# Fitting a minibinder to a charged patch on ribosomal RNA methyltransferase E

How can a small protein hold on to a surface where charged and oily side chains sit together? Charges need partners to repay the cost of leaving water, while nonpolar groups need a close fit. This is the problem posed by a site on bacterial ribosomal RNA large subunit methyltransferase E, approached here with a 90-residue minibinder. All structures and outcomes below are computed predictions, untested by experiment.

Target: MIYAAKDAFFKKAKKEGYVARSVYKLQEMDKRYHLFKKGNKVLDLGASPGSWLQYIAKVVEKKGLVLGIDINPLKWVTLPSHVRFWQRDVLKWEQEEARVLAPFFDVVVSDLAPLTTGNKDGDAYRSFKLAERALNIAHDLLKPGGHFVCKLFEGKETKGFLIECKKIFSFVKLFKPESSRPKSREVFLIGLKKK

Starting binder: MKLQIRVIFKRKEEGIRALVLRVIVYPNGGIDPEKVDAFTLPPDLDEKDLEKIAKKLAKKYNGGNPFISWRLDPITKKVREFVFTYKLPN

Backbone model:
């Protein structure tokens, strides 16, 4: 059962032309929370290998814009005209650079995660630091009413991070996708409608 | 194909963060920025001060005088962008 479900999402991604199965986590969240609209301008932090860019590009269509940021290159080679990828270290990135493309973004998403080490407290802390960075970028670049999604490994800092997000967004919830592997500690923080 | 120097100022409580970009704008509308400088300025500079600084930075990073310059004020009151556009030779 577990192996069949794992294989099914991997096989589905290959069949549908996505470069990674992680896209189905974003699809679930978009279906549940209506994150993206045609014409949206979207920032994708941790965009490599590109499956979230592929999905977002389809939903926002050519009138929209998607900017991906990652230290690693994409596996998606020929980008549509409304998709941009800049190879940058998100931790060091001068995020005002994004304003050359748009004065504000409608949605900021982050699939940033540390390499896991087996030390759950250390991994959760490093995940929190990446989420904190993503939130800082979203606070700067999201329009009022815009949406935020970020990956997080639950840990000691999760409660405080929720509190900070509630100061910025009208609706905040932790969400566990069905397409996540059963043993994964990942959750996604959903922040809707920036105040 | 156009070359631009863009100077973006963001007002923060502790000062004004300046970001200087060299930007290639392709005929298809593609934009390829490169950060060439970033630094923090005192918080009490006004718009005239920022414009003077932006002009000096454009001269510094493209050499000589700009051929065409533009100023673009974004919607947010905390962010200002100055755009200096140069025609590339054939």
């Amino acid at each position: 059962m577990i192996y069949a479900a794992k294989d099914a999402f991997f096989k589905k991604a290959k069949k549908e032309g996505y470069v990674a199965r992680s896209v189905y986590k974003l699809q679930e969240m978009d279906k549940r929370y209506h994150l993206f609209k045609k014409g949206n301008k979207v920032l994708d932090l941790g965009a490599s290998p590109g499956s979230w860019l592929q999905y977002i590009a389809k939903v926002v269509e050519k009138k929209g814009l998607v900017l991906g940021i990652d230290i690693n290159p994409l596996k998606w080679v020929t980008l549509p005209s409304h998709v941009r990828f800049w190879q940058r270290d998100v931790l060091k990135w001068e995020q005002e650079e994004a304003r050359v493309l748009a004065p504000f973004f409608d949605v900021v998403v982050s699939d940033l995660a540390p390499l896991t080490t087996g030390n759950k407290d250390g991994d959760a802390y490093r995940s929190f630091k990446l989420a904190e960075r993503a939130l800082n970028i979203a606070h700067d670049l999201l329009k009022p009413g815009g949406h935020f999604v970020c990956k997080l490994f639950e840990g000691k800092e999760t409660k405080g991070f929720l509190i900070e997000c509630k100061k910025i967004f009208s609706f905040v919830k932790l969400f566990k996708p069905e397409s996540s592997r059963p043993k994964s500690r990942e959750v996604f923080l959903i922040g809707l409608k920036k105040k | 194909m156009k070359l631009q120097i863009r100077v973006i100022f963001k007002r923060k409580e502790e000062g004004i963060r300046a970001l200087v970009l060299r930007v290639i704008v392709y005929p298809n509308g593609g934009i390829d920025p490169e950060k060439v400088d970033a630094f923090t300025l005192p918080p009490d500079l006004d718009e005239k001060d920022l414009e003077k600084i932006a002009k000096k930075l454009a001269k510094k990073y493209n050499g000589g005088n700009p051929f065409i310059s533009w100023r673009l004020d974004p919607i947010t009151k905390k962010v200002r962008e100055f755009v200096f556009t140069y025609k590339l030779p054939n």

The target presents helical residues Glu96, Glu97, Arg99, Val100, Leu101 and Asp140, loop residues Glu94, Pro103 and Phe104, and strand residues Arg84 and Trp86. Every residue named below with a number under 84 belongs to the binder. Each trial modifies the reference, the best design so far, which is initially the starting binder.

## Trial 1

What happens with Leu19 to Tyr and Leu21 to Met in strand 2, plus Ile31 to Met in strand 3?

Result: Predicted binding is greatly reduced. In the reference, Leu19 rests against target Glu94, Glu96 and Glu97, Leu21 against Glu97, and Ile31 against Leu101. The variant cannot be placed reliably, and no single substitution can be blamed.

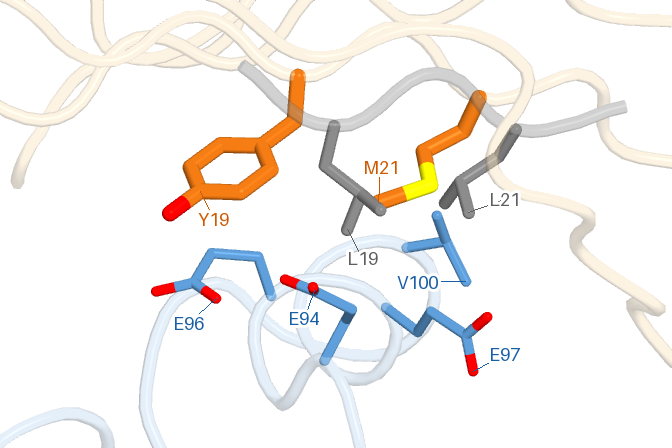
Leu19 to Tyr and Leu21 to Met by target Glu94, Glu96, Glu97 and Val100, with old side chains gray, new ones orange and target residues blue. Throughout, dashed lines are the polar contacts of just the one model drawn; the description keeps to bonds found in a majority of the models.

## Trial 2

How does Ile8 to Thr, in strand 1, fare?

Result: The calculation strongly disfavors it. Ile8 lies against target Glu96, whereas Thr gives no dependable pose. Thr keeps the branching but is smaller and polar, so it probably covers the glutamate's carbon stem less well.

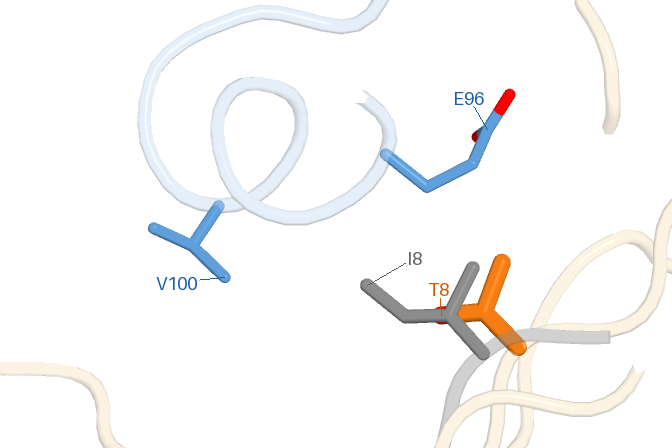
Ile8 to Thr near target Glu96 and Val100.

## Trial 3

What follows from Leu19 to Ile, Glu34 to Ser (strand 3) and Ile75 to Val (strand 4)?

Result: The variant is expected to be a much weaker binder. Ile reshapes the side chain lying on the target's glutamates, Val shortens the one meeting Phe104, and Ser replaces one that only grazes Glu97. With the pose uncertain, their effects cannot be separated.

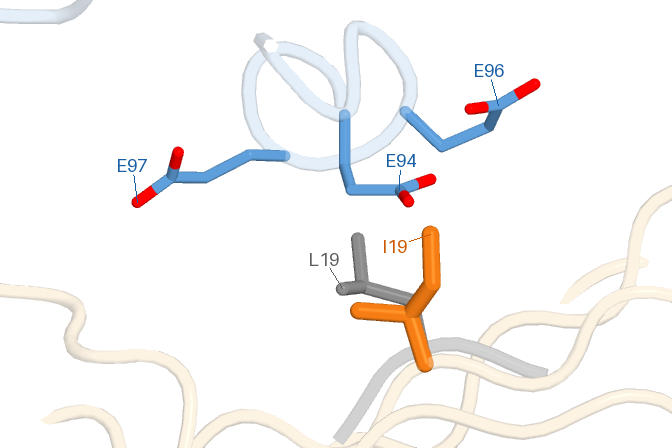
Leu19 to Ile beside target Glu94, Glu96 and Glu97.

## Trial 4

What does Leu19 to Tyr do alone?

Result: It is predicted to be severely damaging. No trustworthy pose remains, so this substitution would suffice to explain trial 1. The rigid ring may not fit where Leu nestles among the target's glutamates.

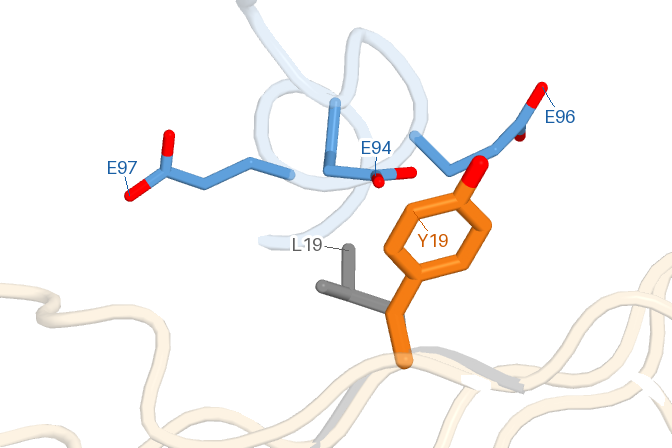
Leu19 to Tyr, overlaid on the reference pose, with target Glu94, Glu96 and Glu97.

## Trial 5

And Leu19 to Gly?

Result: Predicted binding is again sharply reduced, with no reliable placement. Gly removes the side chain covering the target's glutamates and may loosen the strand. Together, Tyr, Gly and (less directly) Ile suggest that this position needs Leu's size and shape.

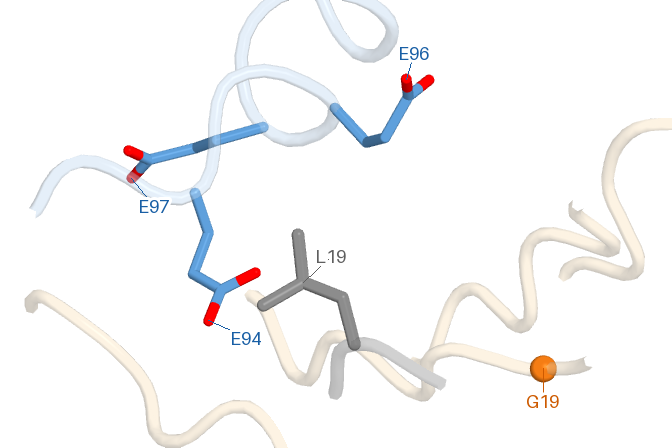
Leu19 to Gly, overlaid on the reference pose, with target Glu94, Glu96 and Glu97.

## Trial 6

What is the effect of Asn62 to Ser, in the binder's first helix?

Result: Predicted binding is improved, and this becomes the reference. Neither residue touches the target consistently. Elsewhere, Ile75 gains contact with target Arg99, Lys10 no longer sits near that like charge, and Ile31 leaves Leu101. Relief of repulsion may help, but the contacts do not show how Ser would cause it.

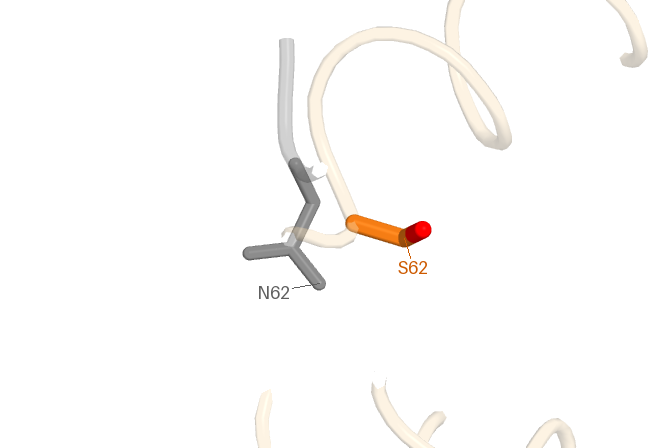
Asn62 to Ser, with no target residue close enough to draw.

## Trial 7

How do Arg6 to Glu and Ile8 to Leu in strand 1 fare alongside Val23 to Leu in strand 2?

Result: The combination is heavily disfavored by the calculation, and its pose is uncertain. In the reference, Arg6 leans on target Val100, Ile8 meets Glu96, and Val23 just brushes Val100. Reversing a charge near an acidic surface is a plausible cause, though either Leu could also fit poorly.

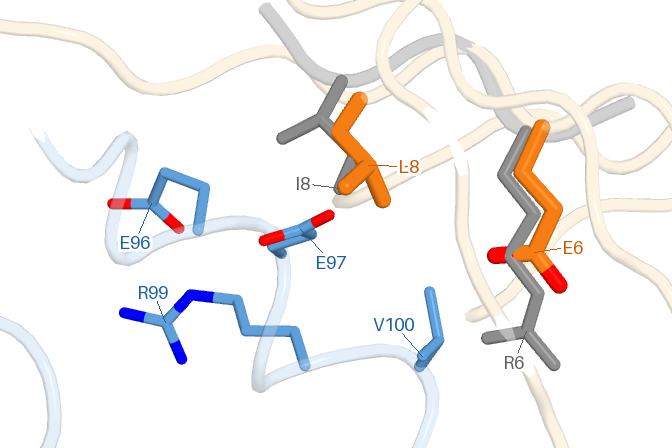
Arg6 to Glu and Ile8 to Leu near target Glu96, Glu97, Arg99 and Val100.

## Trial 8

What about Glu13 to Lys in a loop, Leu21 to Phe, and Glu81 to Met in strand 5?

Result: The variant is expected to be a stronger binder, and all three substitutions enter the reference. Phe21 keeps Leu's contact with target Glu97 and also reaches nonpolar Val100. Met81 grazes Arg99, while position 13 stays clear of the target.

Arg6 gains a hydrogen bond to the backbone of Val100, Ile31's backbone bonds to Arg84, and Ile8 reaches Arg99, although Leu19 leaves Glu94 and Pro33 leaves Trp86. Broader coverage by the ring and the removal of negative charge could both help, but neither is tested alone.

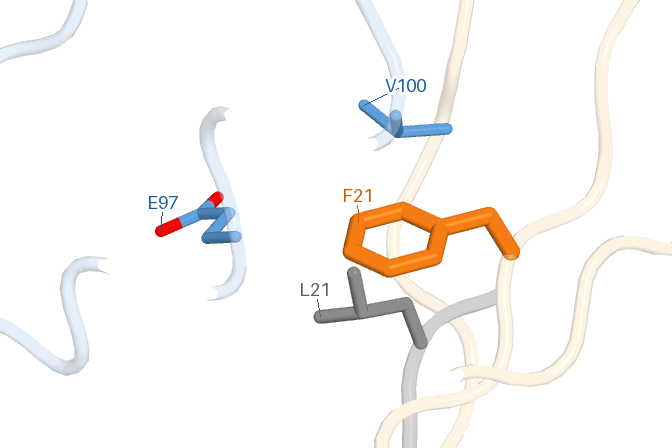
Leu21 to Phe against target Glu97 and Val100.

## Trial 9

What does Pro33 to Met, in strand 3, change?

Result: Predicted binding is essentially unchanged, so Pro stays. Met retains Pro's contacts with target Val100 and Leu101 and adds Trp86. Leu19 trades Glu97 for Glu94, Val23 meets Val100, and Ile8 loses Arg99, so gains and losses may cancel.

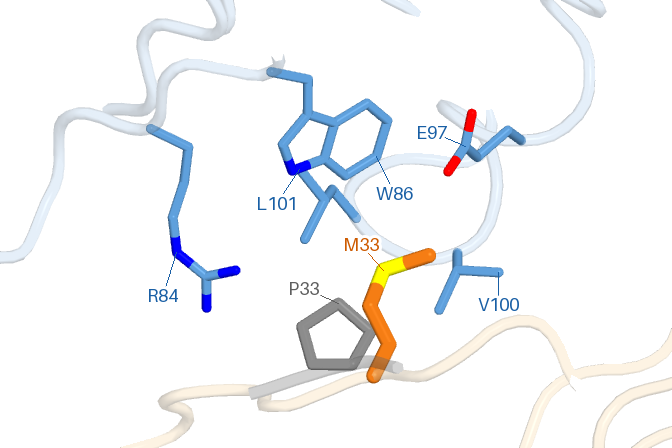
Pro33 to Met near target Trp86, Val100 and Leu101.

## Trial 10

What comes of Lys10 to Arg (strand 1), Pro33 to Phe and Val79 to Thr (strand 5)?

Result: The calculation disfavors this set. Arg10 preserves Lys's salt bridges to target Glu96 and Asp140 but approaches positive Arg99. Phe33 gains Trp86 and loses Leu101, and Thr79 hydrogen-bonds to Glu96, which Val only skims. Repulsion and lost packing, including Arg6 on Val100, may outweigh the new bond.

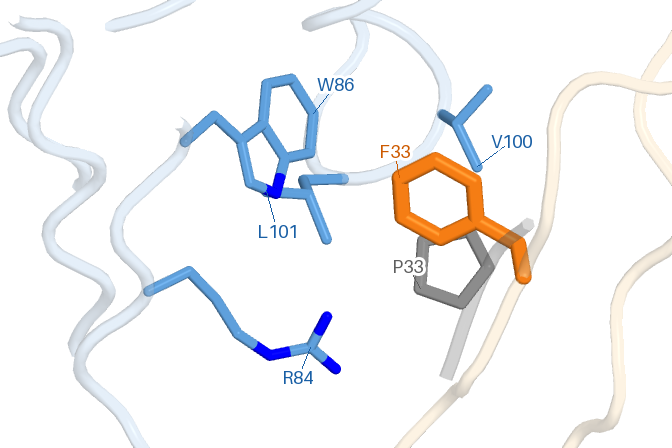
Pro33 to Phe near target Trp86, Val100 and Leu101.

## Trial 11

How does Arg17 to Met, in strand 2, affect the design?

Result: A much weaker binder is expected. Arg17 forms a salt bridge with target Glu94, whereas uncharged Met makes no lasting contact, and the binder shifts position. The charge pair probably anchors this edge of the interface.

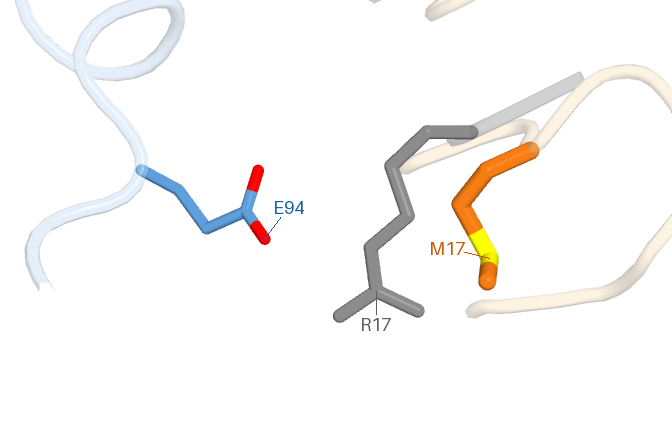
Arg17 to Met near target Glu94.

## Trial 12

What happens with Ile8 to Tyr?

Result: Predicted binding is greatly reduced. Tyr keeps Ile's contacts with target Glu96 and Arg99 and even hydrogen-bonds to Arg99. Leu19 loses Glu97, but that is tolerated in trial 9, so the contacts leave the drop unexplained. Taken with Thr, the result suggests a need for a medium-sized nonpolar residue.

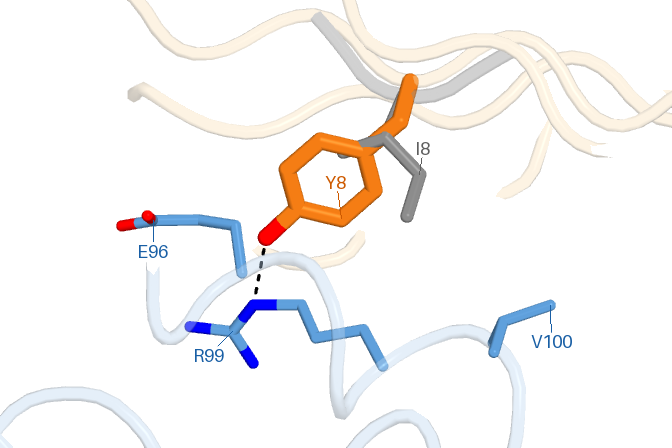
Ile8 to Tyr beside target Glu96, Arg99 and Val100.

## Trial 13

What is the outcome of Phe21 to Glu?

Result: This is predicted to be highly damaging, leaving no credible pose. Phe covers target Glu97 and Val100. Glu would probably repel the former and offer little nonpolar surface to the latter.

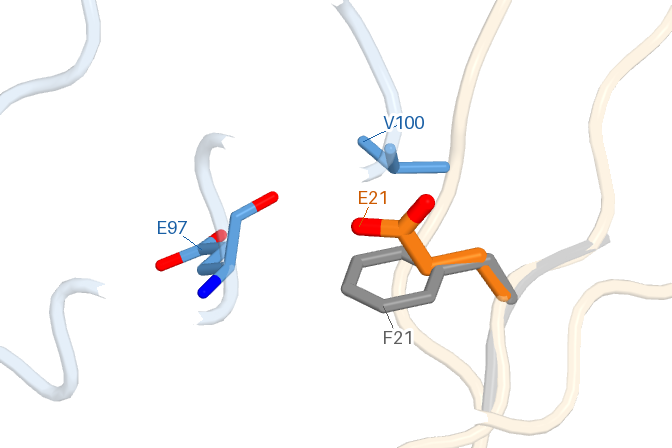
Phe21 to Glu, overlaid on the reference pose, with target Glu97 and Val100.

## Trial 14

How do Lys10 to Arg and Pro33 to Phe behave with Glu34 to Val?

Result: The calculation strongly disfavors the trio. Arg10 keeps the salt bridges, Phe33 exchanges target Leu101 for Trp86 and Glu97, and position 34 makes no persistent contact. Lys35 gains a salt bridge to Glu94, while Ile8 loses Arg99 and Leu19 loses Glu97. No close approach of Arg10 to Arg99 appears here, so that repulsion cannot explain both this trial and trial 10.

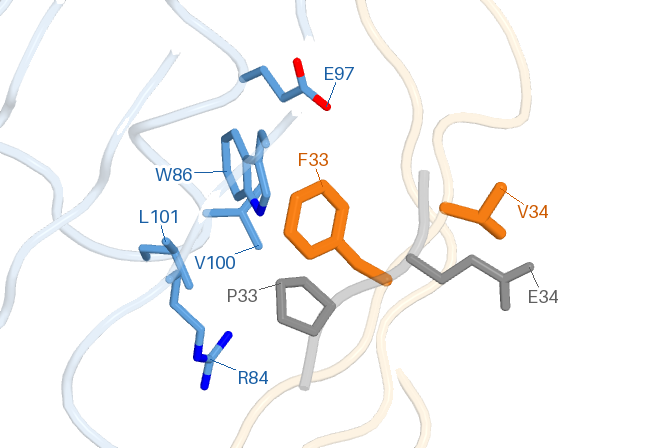
Pro33 to Phe and Glu34 to Val near target Trp86, Glu97, Val100 and Leu101.

## Trial 15

What does Val79 to Arg do?

Result: Predicted binding falls steeply. Where Val barely reaches the target, Arg forms salt bridges with Glu96 and Asp140 but presses against like-charged Arg99. Those acids already pair with Lys10, so the added charge may bring more crowding and repulsion than benefit.

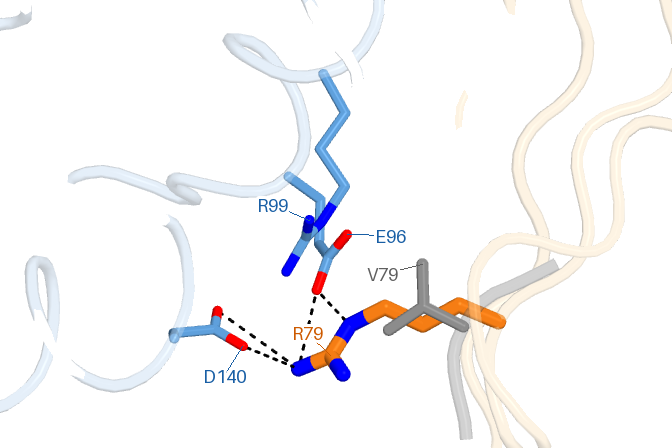
Val79 to Arg among target Glu96, Arg99 and Asp140.

## Trial 16

Does Asp32 to Asn, in strand 3, make a difference?

Result: It is predicted to be tolerated, with no real gain, and Asp stays. Either side chain only skirts target Arg84, so the negative charge appears to contribute little.

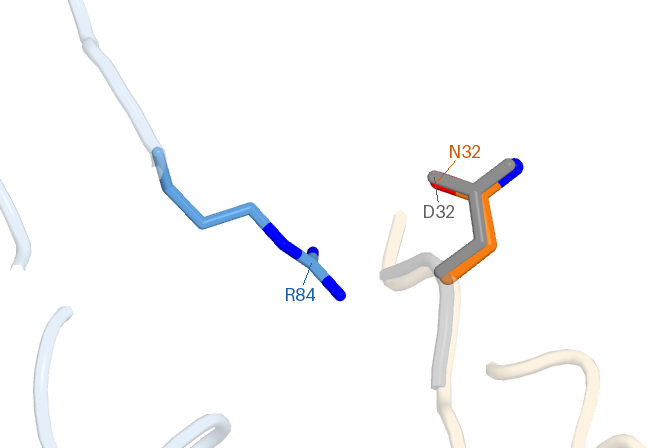
Asp32 to Asn near target Arg84.

## Trial 17

What follows from Phe21 to Gln, Lys35 to Leu (strand 3) and Val79 to Ile?

Result: The variant is expected to be a far weaker binder, with no settled pose. Phe21 covers target Glu97 and Val100, while Lys35 and Val79 make only glancing contacts. Losing the ring is the likeliest cause, consistent with trial 13, but it is not isolated here.

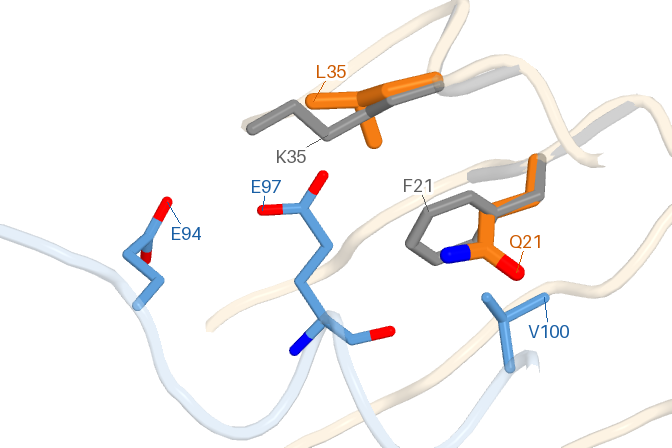
Phe21 to Gln and Lys35 to Leu, overlaid on the reference pose, with target Glu94, Glu97 and Val100.

## The resulting design

The best design comes from trial 8 and carries Glu13 to Lys, Leu21 to Phe, Asn62 to Ser and Glu81 to Met. Its interface is modelled with confidence, and its predicted binding is much better than the starting binder's.

Final binder: MKLQIRVIFKRKKEGIRALVFRVIVYPNGGIDPEKVDAFTLPPDLDEKDLEKIAKKLAKKYSGGNPFISWRLDPITKKVRMFVFTYKLPN

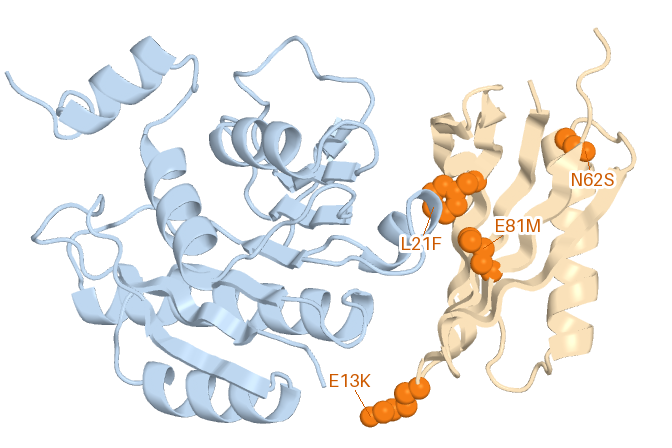
The final complex, with the target pale blue, the binder pale orange and side chains that differ from the start as orange spheres.

## What this target wants

The predictions favor a nonpolar center on the binder's strands: Ile8 against target Glu96 and Arg99, Leu19 against Glu96 and Glu97, and Phe21 across Glu97 and Val100. Around it they favor well-placed positive residues, with Arg17 paired to Glu94, Lys10 to Glu96 and Asp140, and Arg6 bonded to the backbone of Val100. Ile31 and Pro33 cover Leu101, while Ile75 and Thr76 meet Phe104. Position 33 also accepts Met, and position 32 accepts Asn.

The calculations argue against Thr or Tyr at position 8, Gly or Tyr at 19, an acid at 21, loss of the charge at 17, and Arg at 79 beside the target's Arg99. An extra hydrogen bond or salt bridge does not by itself improve predicted binding at this site.